The most distinctive residue at this site is a phenylalanine on a helix of the target, the ribonuclease P protein component from Gammaproteobacteria. Beside it lie strands bearing aliphatic side chains and loops rich in lysine and arginine. The binder is a nanobody. Every structure and binding outcome here is computed, and none is measured.

Target: MLGFTKRSRLLNACDYQAVFAGPTARASHPNILLLARSNDLGCPRLGLVIAKKNVRQACQRNRIKRVIRESFRHQQDYIGSIDVIVLARRNLDQLSNPELFQLLSKQWRRLHKSQNKHDKADRISAQS

Starting nanobody: QVQLQESGGGLVMTGGSLRLSCAVSGRTSSIFIMAWFRQAPGKEREFVSGMLWKVEYTYSADSVKDRFTISRDKTKNTVYLQMNSLKPEDTAVYYCAAARFYVRLDDDRESAYDYWGQGTQVTVSS

This is the structural model for those sequences.
């Protein structure tokens, strides 16, 4: 059974700052943005930014948070050792739950590819 | 440290468009968020639109969200506010503002911003 473990919990304030200051991966979409930074923990951690200016209704913000957490929980092994912030953009709340899950699944794959490209570049630089 | 200079204001007819520019200079690496505020005569300064400095993530006040767009040109260190479908109630002095790191992204309080430009006047006539 996959669940939120203590090690895969939400980011604290310092963790948010680190990701925003130096992301190592991103996945962008008109309705959602994922930013990530590699960590040394061996597991992913999740942060959420569901701004009121982008999702006005509280019930919609809560629904979106639940869907993101559920999607993250099911994808933990695939996501890897990164701290991820998921940011809601305009009109994200117009998506149904099935559409949100499908979108997030695609974004986890794009994020994974983005991190792999970054890690490959780092290995090349370190071989100098 | 960071200097902000707005330009592009002026007189425009109702329904028209304007693009404001904010030239950003100095220690731009310290900037986390850029925003536009405005102040109409006799009113408090109010948030218009904001964005992350390093990535394209934006948010806007309800009154302008379908009409105004904030954006950035990284090659020129310039932030823009594209204002469409202008109304007389959009008449104000518009200010560019910048904040260093925050815990909270969508802060619309002017006290949360460290650097301010001098402002540029936008007047929308009927």
């Amino acid at each position: 059974m996959l669940g939120f473990t203590k090690r895969s919990r939400l980011l604290n304030a310092c963790d948010y700052q680190a990701v925003f200051a130096g992301p190592t991966a991103r996945a962008s979409h008109p309705n959602i943005l994922l930013l990530a930074r590699s960590n040394d923990l061996g597991c992913p951690r999740l942060g959420l930014v569901i701004a009121k200016k982008n999702v006005r209704q509280a019930c919609q913000r809560n629904r979106i948070k639940r869907v993101i957490r559920e999607s993250f929980r099911h994808q933990q092994d695939y996501i890897g050792s990164i701290d991820v912030i998921v940011l809601a953009r305009r009109n994200l709340d117009q998506l149904s739950n099935p559409e949100l899950f499908q979108l997030l699944s695609k974004q986890w794959r794009r994020l994974h590819k983005s991190q792999n490209k970054h890690d490959k570049a780092d290995r090349i630089s370190a071989q100098s | 440290q960071v200097q902000l200079q707005e330009s592009g204001g002026g007189l425009v007819m109702t329904g028209g468009s304007l693009r404001l520019s904010c030239a950003v200079s100095g220690r731009t690496s310290s900037i986390f968020i850029m925003a536009w505020f405005r102040q109409a005569p006799g009113k408090e300064r109010e948030f218009v639109s904001g964005m992350l400095w390093k990535v394209e993530y934006t948010y806007s006040a309800d009154s302008v969200k379908d009409r105004f767009t904030i954006s950035r040109d990284k090659t020129k260190n310039t932030v823009y506010l594209q204002m469409n479908s202008l109304k007389p109630e959009d008449t104000a002095v518009y200010y560019c503002a910048a904040a260093r790191f925050y815990v909270r992204l969508d802060d619309d309080r002017e006290s949360a911003y460290d650097y301010w430009g001098q402002g540029t006047q936008v007047t929308v006539s009927s």

Numbering runs sequentially along each chain, not by an antibody scheme. Mutations are always in the binder, and each step is compared with the template, meaning the best design so far.

## Step 1: F32Y+K54S+L105P

F32 in CDR1 rests on target F20, K54 in CDR2 hydrogen-bonds to the target's A21 backbone, and L105 in CDR3 touches target F20 and V49. The combination is computed to be favorable and becomes the template. Y32 grazes target Q17, S54 meets F20, and P105 keeps V49. Proline may stiffen CDR3, and dropping a lysine may suit a basic target, but neither effect is isolated.

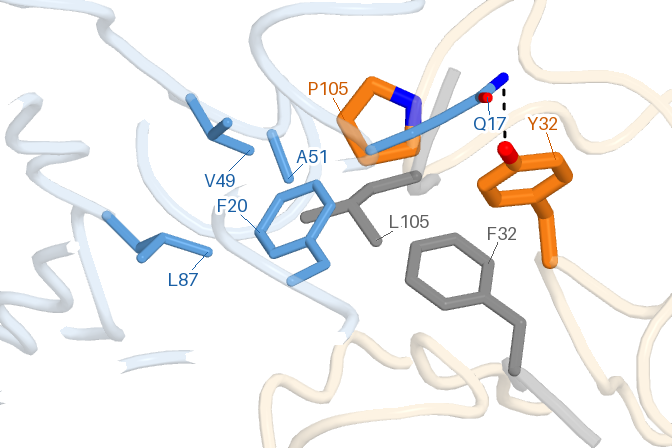
L105P and F32Y near target Q17, F20 and V49, with old side chains gray, new ones orange and target residues blue. Throughout, dashed lines are the polar contacts of just the one model drawn; only those that persist from model to model count as bonds in the text.

## Step 2: V55I+Y57F+T58V

In CDR2, V55 touches target L35 and T58 makes a backbone hydrogen bond to target N54. Y57 lies against target V49, A51, L87, A88 and R89, hydrogen-bonding to N54 and the A51 and A88 backbones. The computed effect is strongly unfavorable, and no reliable pose emerges. Losing the tyrosine hydroxyl plausibly contributes.

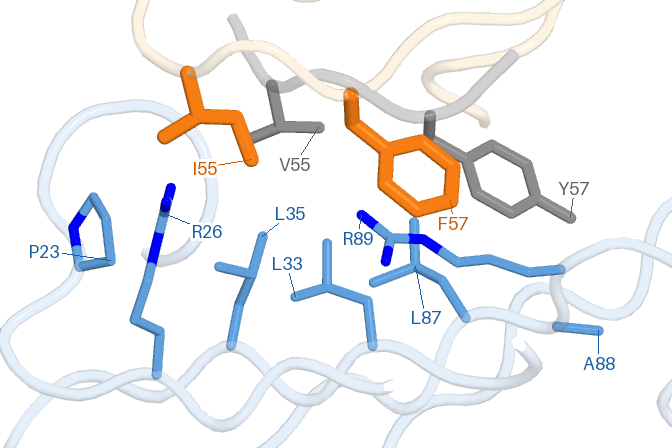
Y57F and V55I near target L33, L35, L87 and R89.

## Step 3: Y32F+E56P

Y32 only brushes target Q17, while E56 in CDR2 bonds through its backbone to target R89. This pair is computed to be highly unfavorable. F32 contacts Q17 and F20, and P56 keeps the bond, but binder Y57 trades target V49 and A51 for L33. Proline may distort CDR2.

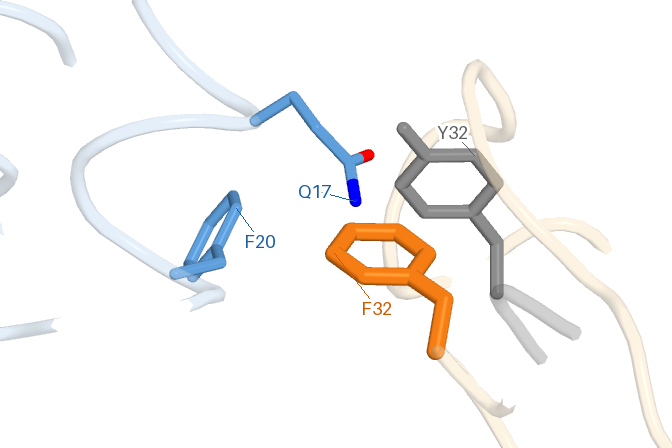
Y32F beside target Q17 and F20.

## Step 4: E56M+Y59Q+D108Y

E56 has its backbone bond to target R89, Y59 in CDR2 touches target A51 and K53, and D108 in CDR3 forms a salt bridge with K53. The result is computed to be very unfavorable, with no dependable binding mode. Removing two acids opposite basic loops is a possible cause.

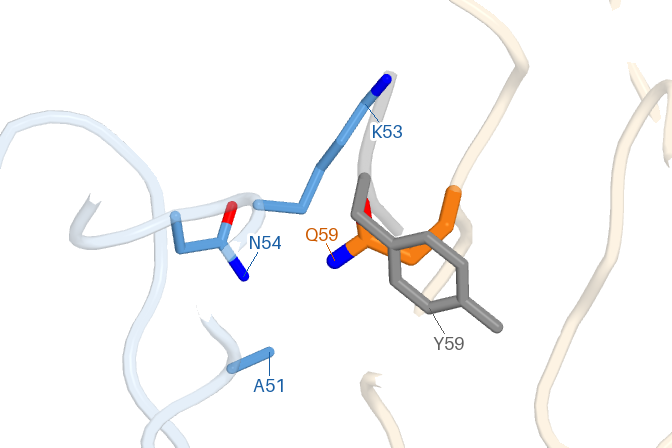
Y59Q near target A51, K53 and N54.

## Step 5: E56D+F101K

E56 again offers its backbone to target R89, and F101 in CDR3 has no stable contact in the template. Together the mutations are computed to be favorable, so both carry forward. D56 preserves the bond and the negative charge, while K101 also makes no lasting contact. The contacts do not explain the gain.

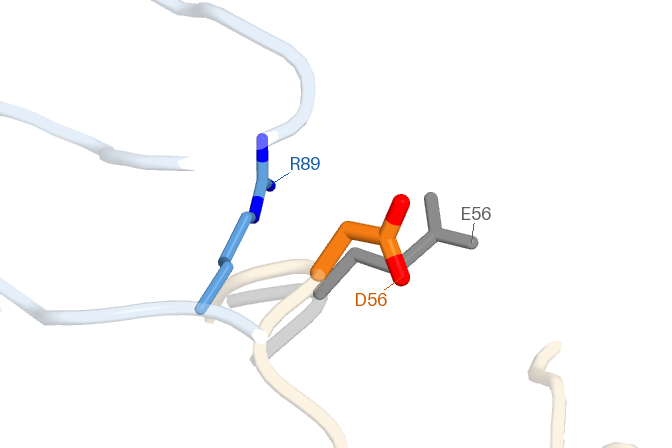
E56D beside target R89.

## Step 6: Y57L

Y57 bridges the target's strand residues V49, L87 and A88 and its loop residues A51, N54 and R89. Leucine is computed to be strongly unfavorable, and the complex cannot be placed with confidence. As a lone mutation, it suggests that hydrophobicity is insufficient here without the tyrosine's ring and hydroxyl.

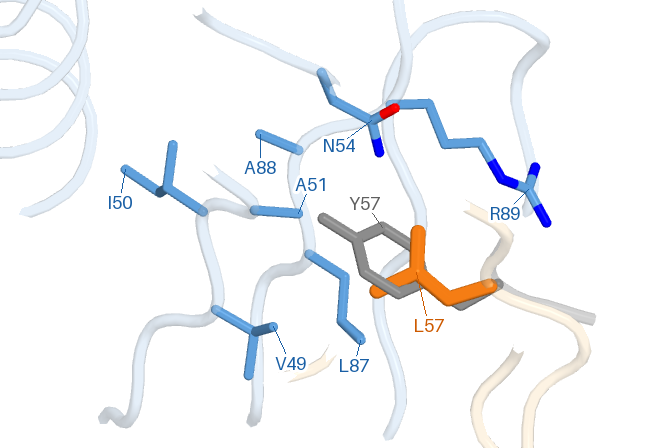
Y57L laid onto the earlier design's pose, near target V49, N54, L87 and R89.

## Step 7: Y32D+L52G+T58Y

Y32 and CDR2's L52 both now lean on target F20, and T58 holds its backbone bond to target N54. A large unfavorable change is computed, without a trustworthy pose. Aspartate and glycine probably strip away the nonpolar cover that suits F20, though the bulkier residue 58 could also matter.

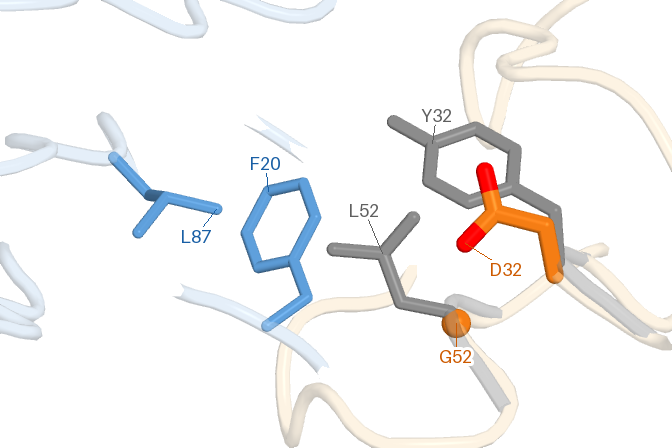
Y32D and L52G laid onto the earlier design's pose, near target F20 and L87.

## Step 8: S54Y+Y57V+D106Y

S54 skims target F20, and Y57 sits by target V49 and L87. D106 in CDR3 touches target A51 and K53 and hydrogen-bonds to the K52 and K53 backbone. These mutations are computed to be very unfavorable, leaving the pose uncertain. Removing two hydrogen-bonding anchors at once likely costs too much.

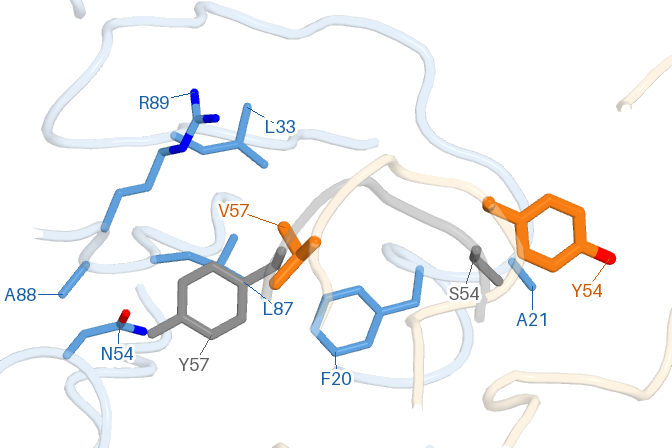
Y57V and S54Y near target F20, N54, L87 and R89.

## Step 9: Y57H

Y57 supplies both nonpolar contact and hydrogen bonds, the latter to target A51, N54 and A88. Histidine, too, is computed to be strongly unfavorable. It retains only target L87 and R89, and binder T58 and D106 lose bonds to target N54 and K52. The smaller ring probably cannot reach across to the loop.

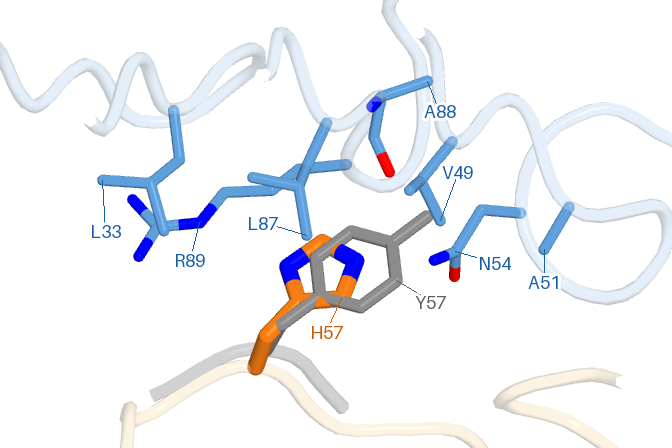
Y57H among target V49, N54, L87 and R89.

## Step 10: Y32F+D106W

Y32 contacts target F20, and D106 grips the target backbone at K52 and K53. The pair is computed to be heavily unfavorable. F32 stays on F20, while W106 meets target V49 and A51 but makes none of the aspartate's hydrogen bonds. Binder Y57 loses those same two residues, suggesting that tryptophan crowds it out.

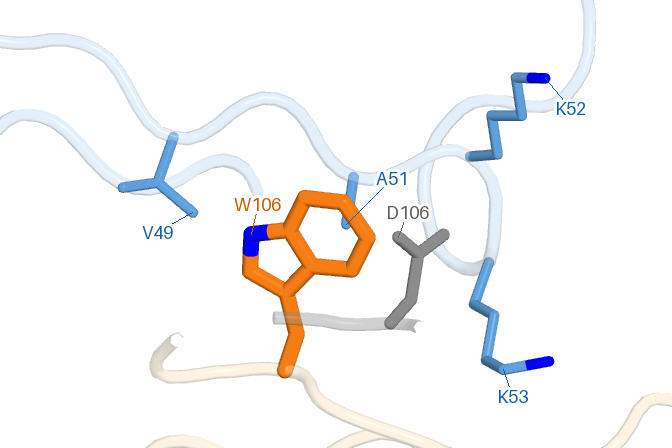
D106W near target V49, A51, K52 and K53.

## Step 11: S54A+Y57F

S54 lightly touches target F20, and Y57 hydrogen-bonds to target A51, N54 and A88. Here the computed change is unfavorable. A54 still grazes F20, and F57 lies against target L33, L87, A88 and R89 without hydrogen bonds. Binder T58 and D106 also lose bonds to the target's K52–N54 stretch, so the hydroxyl may help organize that contact.

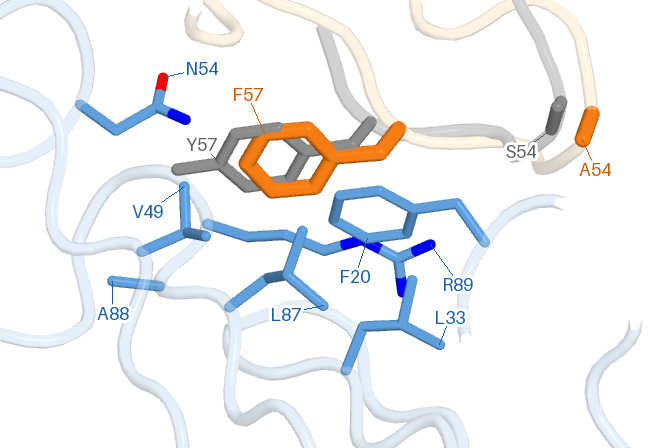
Y57F and S54A near target F20, L33, N54 and L87.

## Step 12: Y57F+R100S

Y57 links the target's strands to N54, whereas R100 in CDR3 has no persistent partner. This variant is computed to be strongly unfavorable. F57 touches target L33, L87 and R89, and S100 brushes target Q17. Binder T58 and D106 lose the same bonds again, implicating the missing hydroxyl, though the contacts do not clearly explain the larger penalty.

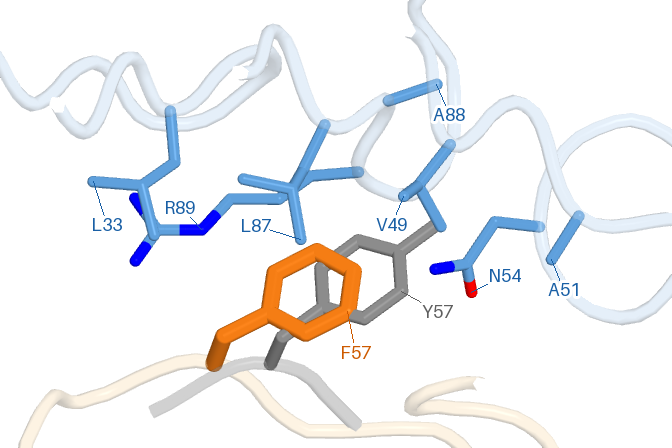
Y57F among target L33, N54, L87 and R89.

## Step 13: Y57N+D106K

Y57 and D106 both touch target A51 and hydrogen-bond to its loop. Replacing them is computed to be highly unfavorable and gives no credible pose. Asparagine lacks the ring's reach, and lysine likely faces repulsion from target K52 and K53.

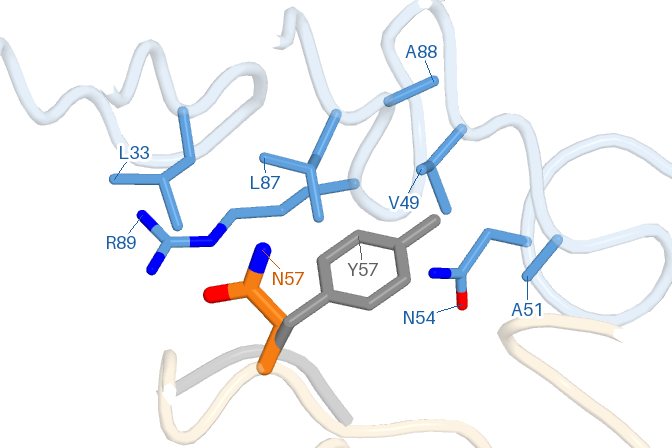
Y57N laid onto the earlier design's pose, near target V49, N54 and L87.

## Step 14: Y59Q+Y102V+D106Y

Y59 touches target A51, Y102 in CDR3 skims target A13, Y16 and Q17, and D106 binds the target's K52–K53 backbone. The trio is computed to be very unfavorable. Q59 and Y106 both contact K53, V102 grazes Q17, and binder F47 loses K53. The vanished D106 hydrogen bonds are a likely contributor.

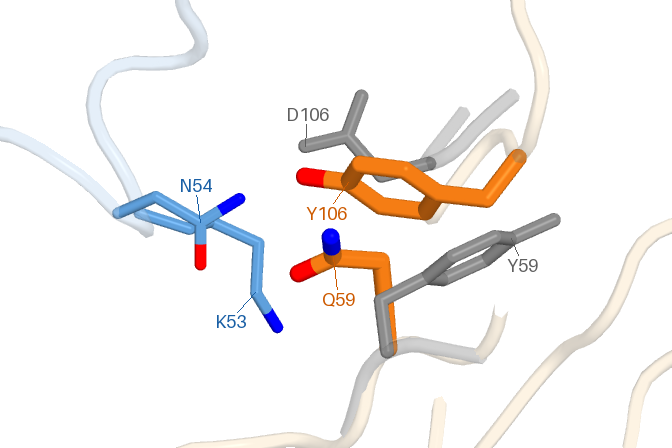
D106Y and Y59Q near target K53 and N54, with the old binder laid onto the new pose.

## Step 15: A112L

A112 in CDR3 makes no consistent contact with the target. Leucine is computed to be favorable and joins the template. It also stays off the target, yet binder Y32 gains target Q17, S54 bonds to the F20 backbone, and Y57 gains L33, while Y57 and Y59 lose A51. The effect is presumably indirect, perhaps through the shape of CDR3.

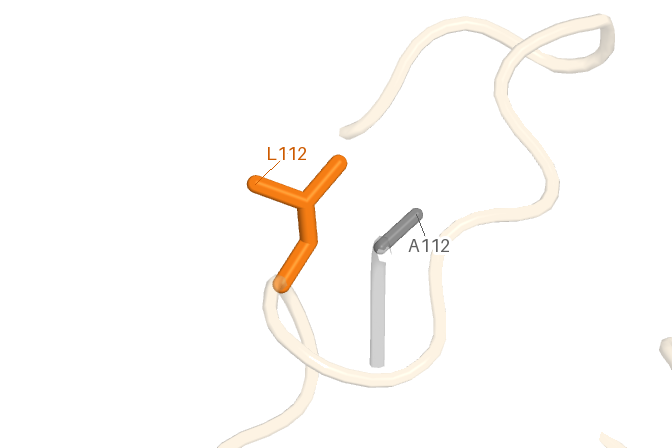
A112L, with no target residue close enough to be drawn.

## Step 16: Y32S+V55L+Y59W

Y32 covers target Q17, F20 and A21, V55 touches target L33 and L35, and Y59 rests on target K53. The set is computed to be about neutral, and the template stays. S32 only grazes Q17, L55 keeps L35, and W59 keeps K53. These positions appear tolerant, although gains and losses could be cancelling.

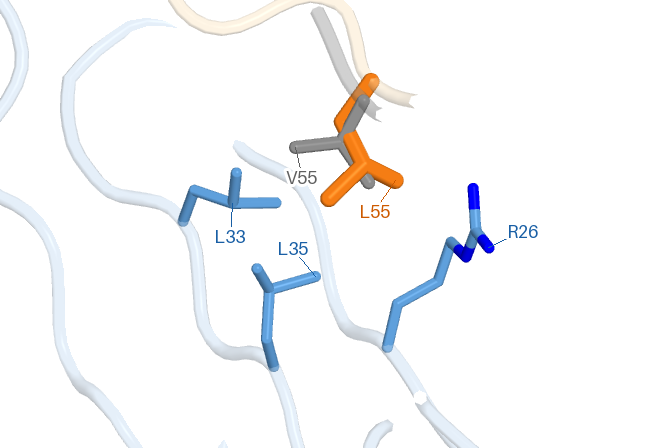
V55L near target R26, L33 and L35.

## Step 17: Y32F+Y102F

Y32 lies on target Q17, F20 and A21, while Y102 touches Q17 and F20 and bonds to Q17 through its backbone. Essentially no change is computed, so neither mutation is kept. F32 preserves its contacts, and F102 keeps F20 and the bond while reaching target Y16. Neither hydroxyl seems necessary.

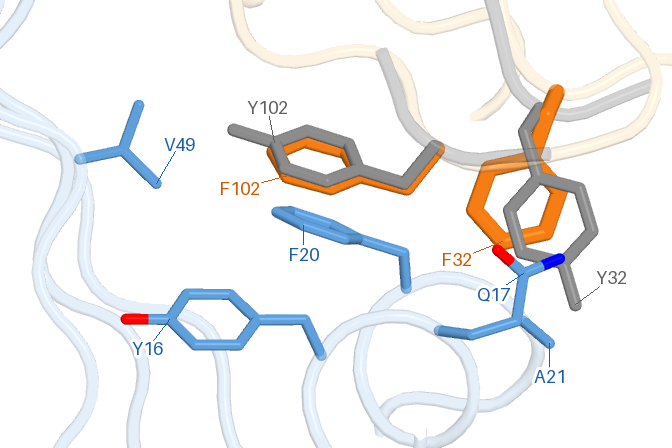
Y102F and Y32F near target Y16, Q17, F20 and A21.

## What this target wants

The best design is the template from step 15, carrying F32Y+K54S+E56D+F101K+L105P+A112L. Its modelled interface is confident, and it is predicted to be far more favorable than the start.

Final nanobody: QVQLQESGGGLVMTGGSLRLSCAVSGRTSSIYIMAWFRQAPGKEREFVSGMLWSVDYTYSADSVKDRFTISRDKTKNTVYLQMNSLKPEDTAVYYCAAARKYVRPDDDRESLYDYWGQGTQVTVSS

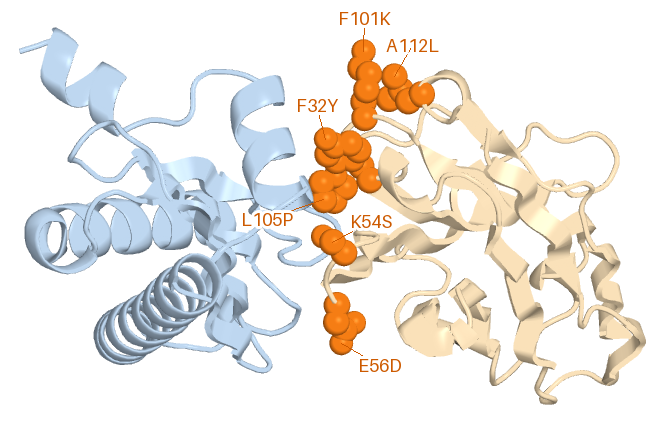
The final complex, with the target pale blue, the binder pale orange and side chains that differ from the start as orange spheres.

The predictions most clearly favor tyrosine at binder position 57, with its ring against target L33, V49 and L87 and its hydroxyl bonding to N54 and the A88 backbone. They also favor aspartate at 106 for the target's K52–K53 backbone, although it is never mutated alone. Binder D108 and D66 make salt bridges to target K53 and R90, and the backbones of binder 56 and 58 bond to target R89 and N54.

Around target F20, the favored design uses L52 and aromatic rings at 32 and 102, where tyrosine and phenylalanine look interchangeable. Binder 55 accepts valine or leucine against target L35, and 59 accepts tyrosine or tryptophan against target K53. Leucine at 112 is favored without touching the target.

The predictions argue against replacing Y57, putting bulky or positive residues at 106, and probably proline at 56. Extra nonpolar contact does not appear to make up for lost hydrogen bonds to the target's lysine-rich loop.